# Fitting a minibinder to a Streptococcus equi response regulator

A phenylalanine on a surface loop was the landmark of this site, offering a flat, nonpolar ring to a binding partner. It belonged to the target, a LytR/AlgR family response regulator transcription factor from Streptococcus equi.

Target sequence: MALCDDNKAFATAVEDLLYQYNQLVPVELDIYEDPCQLIQSLSNDYHIFLLDIEMDNMSGIALAEHIRKDNLSAIIIFLTSHKEYMENIFHVQTFDYLIKPLNEPYFFECLNRALRVLELDKNFLPFHLATPTIA

Starting binder: SEWRRLIQVEYGVAMGAKYSAKGNKEGAAELLKEAAENLEAILGSVSEEQRKFLRELRAEYRELAEKSEDPEFAEQLNEIIEAIEEVLQ

Co-folded model of the target and the binder:
Amino acid sequence: MALCDDNKAFATAVEDLLYQYNQLVPVELDIYEDPCQLIQSLSNDYHIFLLDIEMDNMSGIALAEHIRKDNLSAIIIFLTSHKEYMENIFHVQTFDYLIKPLNEPYFFECLNRALRVLELDKNFLPFHLATPTIA
Amino acid sequence: SEWRRLIQVEYGVAMGAKYSAKGNKEGAAELLKEAAENLEAILGSVSEEQRKFLRELRAEYRELAEKSEDPEFAEQLNEIIEAIEEVLQ
């Protein structure tokens, strides 16, 4: 999973939520402040992208367009402080959008749905999912 | 919001079409089922902007169903088109 957002406090909030989520299902997070750095790192083959829409050098929508040039299967989720972008995100096959600040139940529900969709791809490697054995 | 559901409808059909083209009929069917469920969950009136978007999706989905070489996908997509028409009433 990759997060692209230049707000460090928000990135820390996402890490904290993901740590809580990982108690059941391990998901690794890489954080990029600069969309150009994420574009250079797309060879890491991320399954889920969390993209801020409003960034100085490149919008999250433009970043999603770059991702979609070579990756039609990855899940793209937008993070936004503003609702006015809803019409602008359909052409990049957006999985979901979340309003900042993140609501924990909605974020976890979004991740659960994302992982369920990824499991439909027969090439998805289950090592990204660890289920604790309960006796 | 209804926009979140409409985004998920578009995602489900777009990805369902890709899975159908890859021969993953089970994945395609599941994604279209979720798209249909999101349409059924629209219980309130939609805005004029949302109706405009649904009309665009309907036109796109009609072409997709006509061009598909997967008859099960086409039939399921036609059911989604009917659900869109019901929302638009």

All structures and binding outcomes here were computed, and none was measured in an assay.

The 89-residue binder presented mainly its first helix, with Trp3 and Ile7 against that ring, target Phe90. Each mutant carried several swaps in the binder and was compared with the template, the best design up to that point.

## 1. Positions 10 and 34

Two swaps were made: methionine in place of Glu10 and valine in place of Glu34. The predicted outcome was a decline in binding. Met10 settled against target Phe90, but Val34 lost the glutamate's faint contact with target Arg116 and Val117, and binder Tyr19 left target Asp121. These losses may have outweighed the gain.

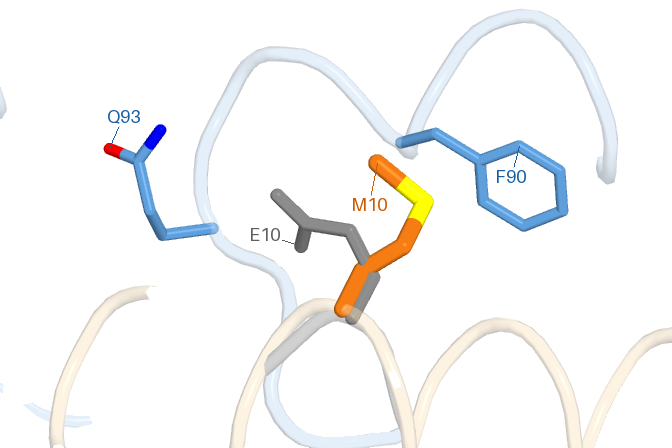
Methionine in place of Glu10 beside target Phe90 and Gln93, with the old side chain gray, the new one orange and target residues blue. Throughout, dashed lines are the polar contacts of just the one model drawn; the text counts only contacts that most of the models share.

## 2. Positions 18 and 19

With isoleucine in place of Lys18 and phenylalanine in place of Tyr19, predicted affinity rose. The partners stayed the same: target Leu72 for position 18, and target Leu120 and Asp121 for position 19. Shedding a charge and a hydroxyl plausibly suited the two leucines. This mutant became the template.

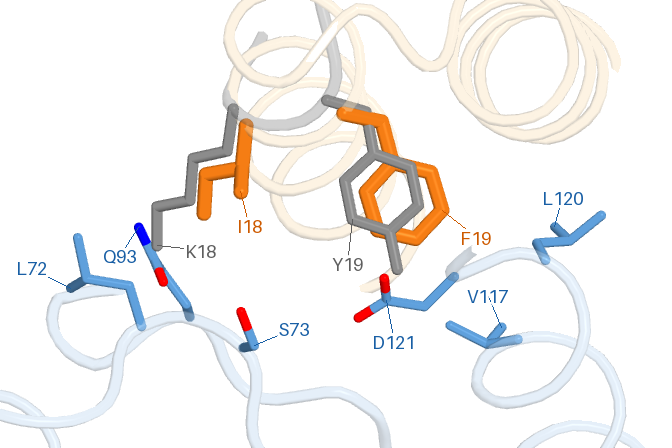
Isoleucine in place of Lys18 and phenylalanine in place of Tyr19, with target Leu72, Leu120 and Asp121.

## 3. Positions 19, 22 and 31

The takeaway for methionine in place of Phe19, glycine in place of Lys22 and histidine in place of Leu31 was that predicted binding deteriorated sharply. No reliable complex emerged. The original residues had lain around target Leu120 and Asp121, and glycine may also have loosened the first helix.

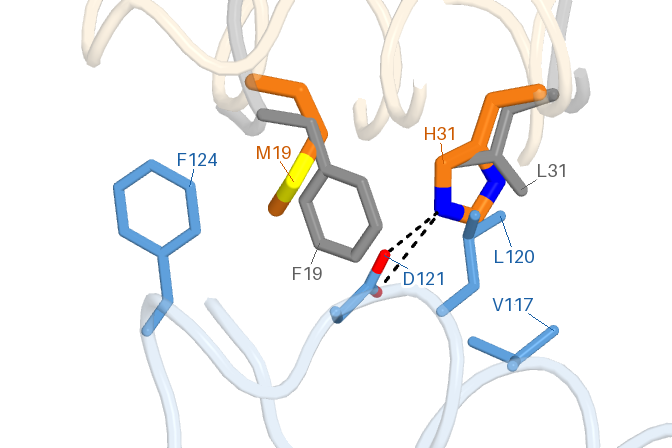
Methionine in place of Phe19 and histidine in place of Leu31, near target Val117, Leu120 and Asp121.

## 4. Positions 11, 14 and 41

Predicted affinity following alanine in place of Tyr11, valine in place of Ala14 and lysine in place of Ala41 turned out essentially unchanged. Ala11 kept target Phe95 but lost Thr94, Val14 still met target Gln93, and Lys41 found no lasting partner. The ring at 11 seemed dispensable here, but the template stayed.

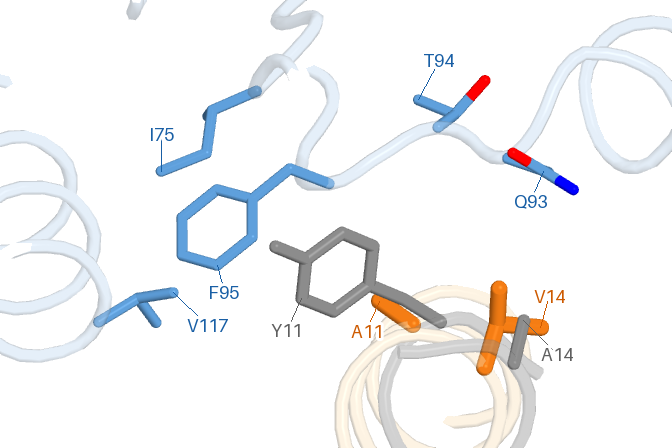
Alanine in place of Tyr11 and valine in place of Ala14, near target Gln93, Thr94 and Phe95.

## 5. Positions 3, 4 and 18

The model suggested that phenylalanine in place of Trp3, tyrosine in place of Arg4 and valine in place of Ile18 left affinity about where it was. Phe3 kept target Met86 and Phe90 and added Ile89 and Tyr97. Tyr4 exchanged a salt bridge to target Asp96 for a hydrogen bond to target Arg113, while Val18 retained target Leu72. Gains and losses perhaps cancelled, and the swaps were not kept.

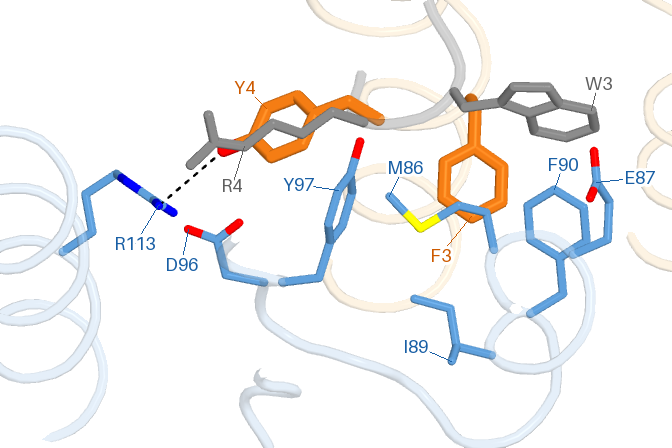
Phenylalanine in place of Trp3 and tyrosine in place of Arg4, with target Met86, Phe90, Asp96 and Arg113.

## 6. Positions 22 and 30

Leucine was put in place of Lys22 and glutamine in place of Glu30. The computed result was weaker binding. Gln30 still touched target Leu120, but Leu22 lost the lysine's light contact with target Ser73 and Asp121. A positive charge near that aspartate may have been useful.

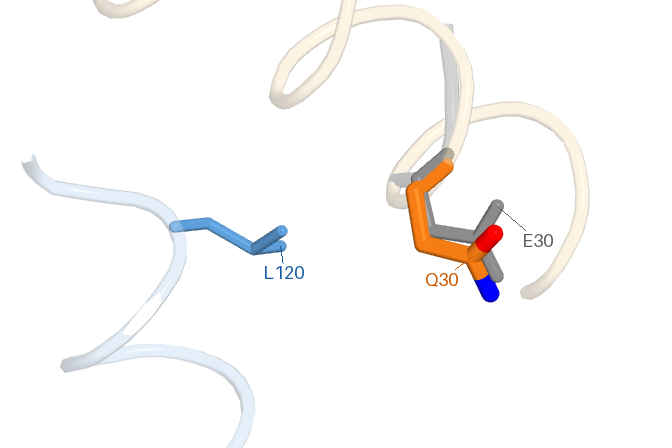
Glutamine in place of Glu30, beside target Leu120.

## 7. Positions 18 and 31

With phenylalanine in place of Ile18 and arginine in place of Leu31, predicted affinity fell steeply. The model could not place the binder reliably. The ring may have crowded target Leu72, or the charge may have clashed with nonpolar target Val117 and Leu120.

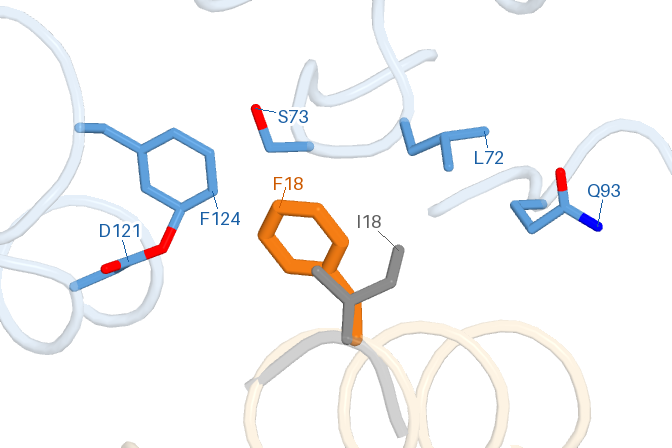
Phenylalanine in place of Ile18, near target Leu72, Ser73 and Gln93.

## 8. Positions 3, 19 and 23

For methionine in place of Trp3, isoleucine in place of Phe19 and glutamine in place of Gly23, the lesson was that modelled binding worsened greatly. The binder's position became uncertain. Two rings had gone together, one from target Met86 and Phe90 and one from target Leu120, possibly weakening both ends of the helix's grip.

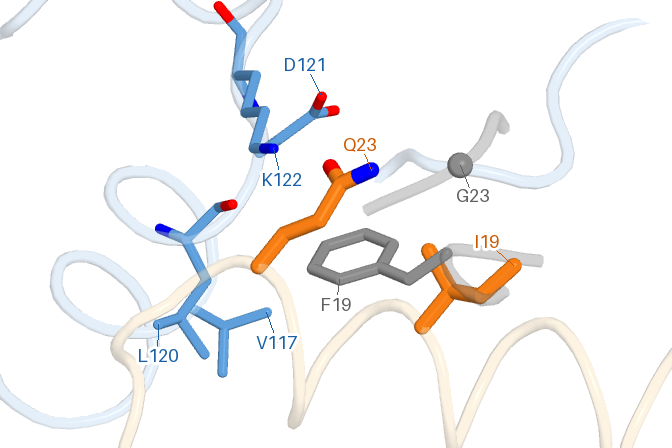
Isoleucine in place of Phe19 and glutamine in place of Gly23, overlaid on the template's pose near target Leu120, Asp121 and Lys122.

## 9. Positions 6, 19 and 22

Computed affinity following phenylalanine in place of Leu6, asparagine in place of Phe19 and glutamate in place of Lys22 turned out far lower. There was no trustworthy structure to inspect. Polar asparagine probably covered target Leu120 poorly, and glutamate could have repelled target Asp121.

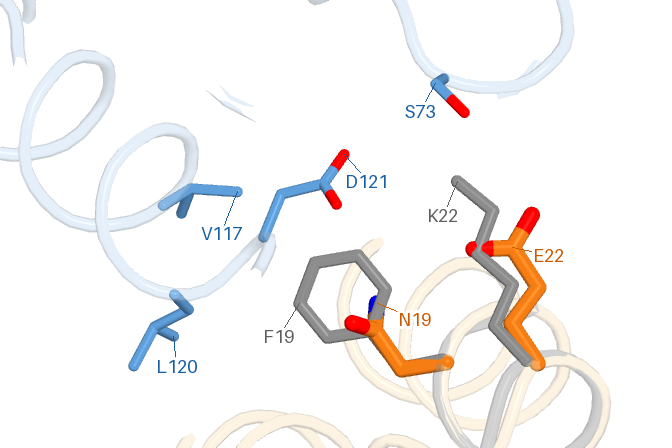
Asparagine in place of Phe19 and glutamate in place of Lys22, overlaid on the template's pose near target Leu120 and Asp121.

## 10. Positions 4 and 49

The model indicated that methionine in place of Arg4 and lysine in place of Glu49 left affinity lower than before. Lys49 turned a like-charge encounter with target Glu87 into a salt bridge. Met4 lay against target Met86, Asp96 and Tyr97, but could not pair with the aspartate's charge. The new bridge apparently did not repay the old one.

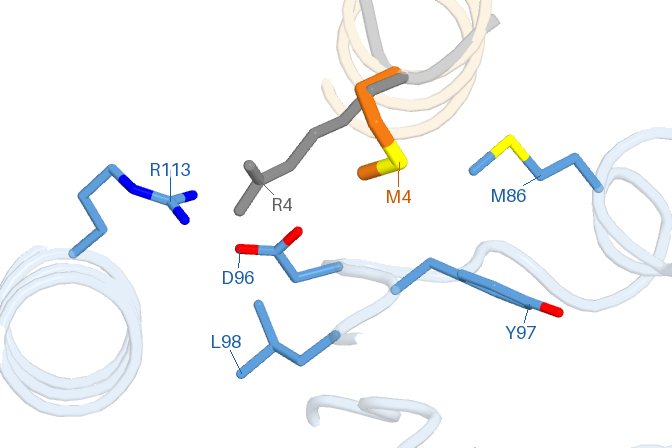
Methionine in place of Arg4, with target Met86, Asp96 and Tyr97.

## 11. Positions 18, 27 and 34

The binder received phenylalanine in place of Ile18, methionine in place of Gly27 and methionine in place of Glu34. The predicted outcome was a large decline. No dependable binding arrangement appeared. Extra bulk beside target Leu72 was again a suspect, as was a long side chain where Gly27 had grazed target Leu120.

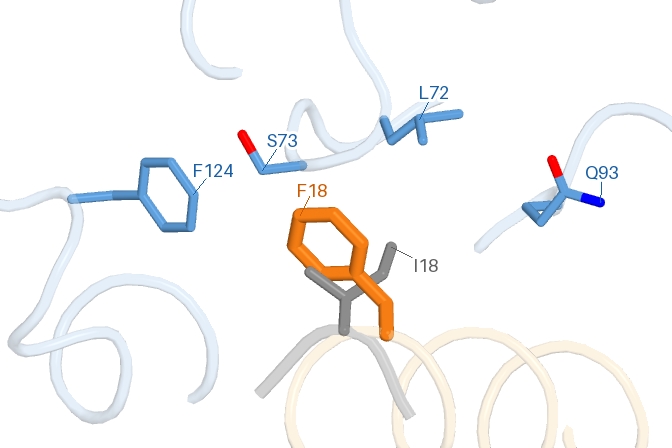
Phenylalanine in place of Ile18, with target Leu72, Ser73 and Gln93.

## 12. Positions 11, 31 and 34

With arginine in place of Tyr11, tyrosine in place of Leu31 and tyrosine in place of Glu34, expected affinity dropped sharply. The model settled on no convincing complex. A charge beside target Phe95, or two new rings near target Arg116 and Val117, may have been hard to accommodate.

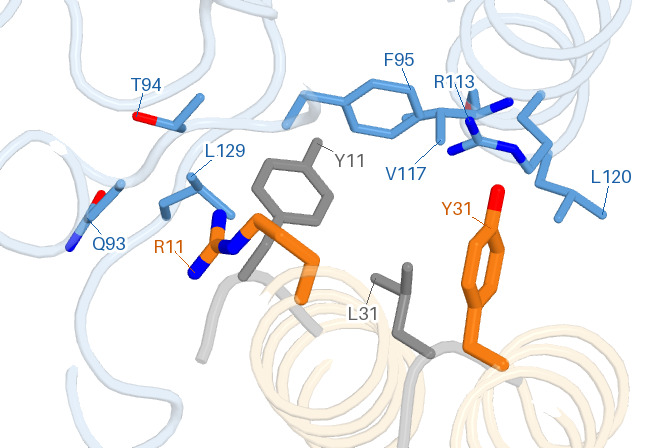
Arginine in place of Tyr11 and tyrosine in place of Leu31, near target Phe95, Val117 and Leu120.

## 13. Positions 4, 19 and 30

The takeaway for lysine in place of Arg4, tyrosine in place of Phe19 and arginine in place of Glu30 was that predicted binding deteriorated. Lys4 preserved the bridge to target Asp96 and added a hydrogen bond to the backbone of target Tyr97. Tyr19 and Arg30 both still met target Leu120, so the contacts did not explain the decline.

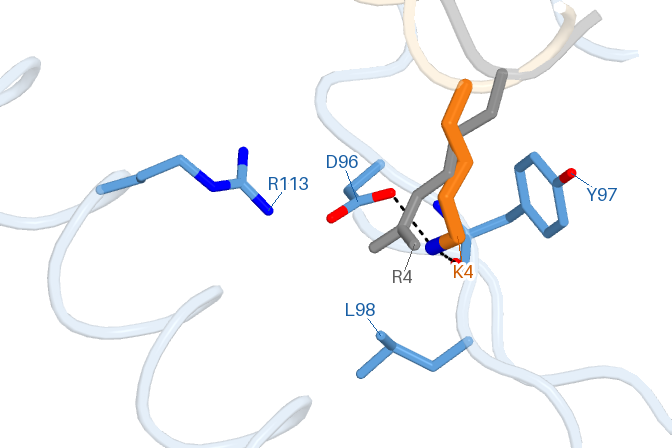
Lysine in place of Arg4, with target Asp96, Tyr97 and Arg113.

## 14. Positions 3 and 22

Modelled affinity following leucine in place of Trp3 and glutamate in place of Lys22 turned out much lower. Leu3 touched target Met86 and Tyr97, but both it and binder Leu6 lost target Phe90. Glu22 had no stable partner. Uncovering the ring and placing an acid near target Asp121 could each have contributed.

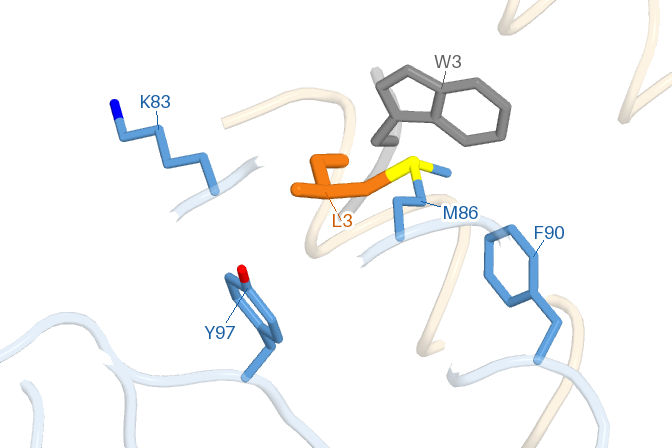
Leucine in place of Trp3, near target Met86, Phe90 and Tyr97.

## 15. Positions 11, 14 and 57

The model suggested that serine in place of Tyr11, tyrosine in place of Ala14 and isoleucine in place of Leu57 left affinity higher than before. Ala14 had met only target Gln93, whereas Tyr14 also reached target Arg68 and Leu72 and hydrogen-bonded to the latter's backbone. Ser11 kept target Phe95, binder Met15 shifted to target Ile75, and Ile57 made no lasting target contact. The small serine perhaps made room for the new ring. All three swaps entered the template.

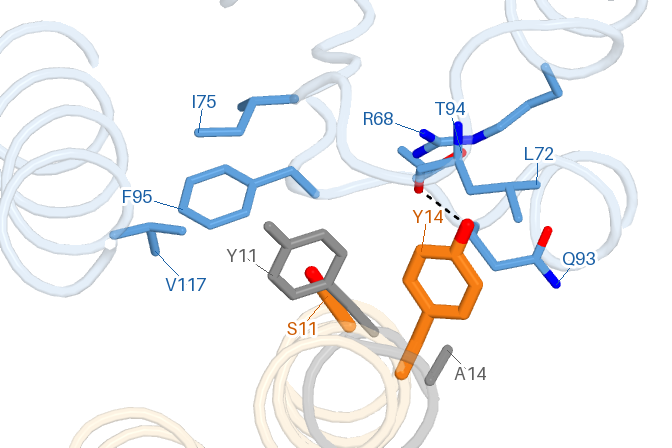
Serine in place of Tyr11 and tyrosine in place of Ala14, with target Arg68, Leu72, Gln93 and Phe95.

## 16. Positions 19 and 30

Methionine went in place of Phe19 and aspartate in place of Glu30. The computed outcome was a decline in binding. Both still touched target Leu120, and Asp30 gained a salt bridge to target Arg116, but binder Asn24 lost target Lys122. Flexible methionine may have fitted less snugly than the ring.

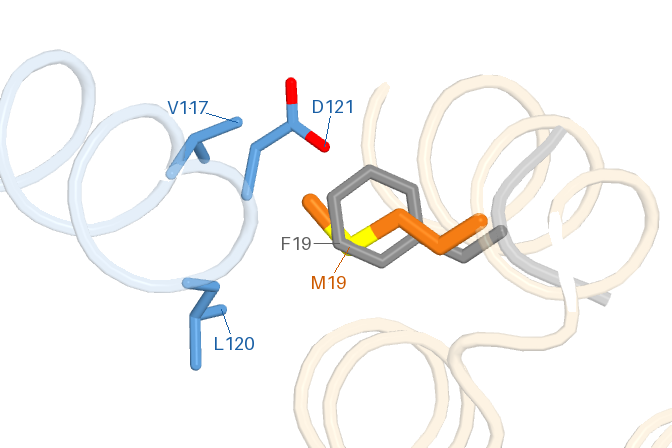
Methionine in place of Phe19, near target Val117, Leu120 and Asp121.

## 17. Positions 4, 7 and 24

With alanine in place of Arg4, phenylalanine in place of Ile7 and serine in place of Asn24, predicted affinity fell greatly. No credible pose remained. Arg4 had bridged target Asp96 and Glu109, Ile7 had nestled among target Ile89, Phe90 and Thr94, and Asn24 had hydrogen-bonded to the backbone of target Leu120. Any of these could have mattered.

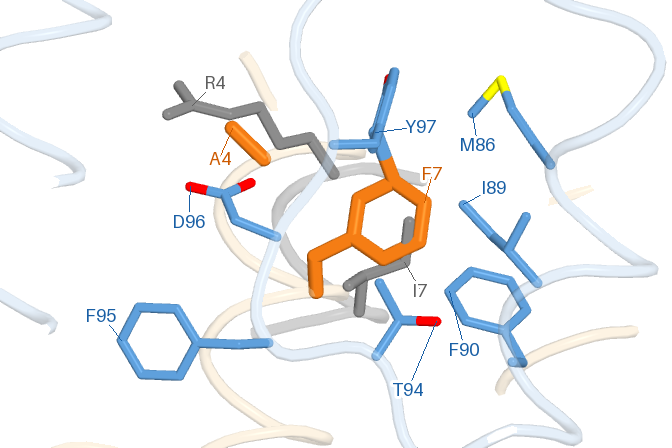
Phenylalanine in place of Ile7 and alanine in place of Arg4, with target Ile89, Phe90, Thr94 and Asp96.

## What the target wanted

Mutant 15 was the best design, with a confidently modelled interface and far better predicted binding than the start. It carried Ile18 and Phe19 from mutant 2, plus Ser11, Tyr14 and Ile57.

Final binder: SEWRRLIQVESGVYMGAIFSAKGNKEGAAELLKEAAENLEAILGSVSEEQRKFLREIRAEYRELAEKSEDPEFAEQLNEIIEAIEEVLQ

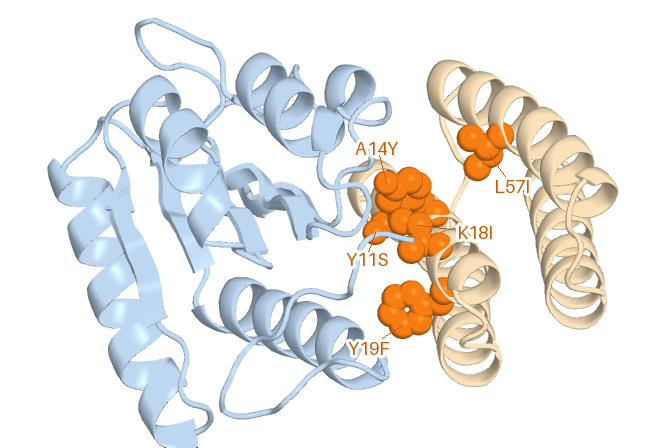
The final complex, with the target pale blue, the binder pale orange and side chains that differ from the start as orange spheres.

Because swaps always came in groups, each preference was an inference. At one end of the first helix, the predictions favored an aromatic residue at 3 and isoleucine at 7 against target Phe90. Arg4 paired with target Asp96 and Glu109, although tyrosine was tolerated there in one combination. In the middle, they favored a small residue at 11 together with tyrosine at 14, and a branched aliphatic residue at 18 against target Leu72. At the far end, they favored Phe19, Glu30 and Leu31 around target Leu120, with Lys22 bridging to target Asp121.

The changes to avoid, by the same predictions, were losing the ring at 3 or 19, adding one at 18, removing the positive charge at 22, and putting bulkier, more polar residues at 31.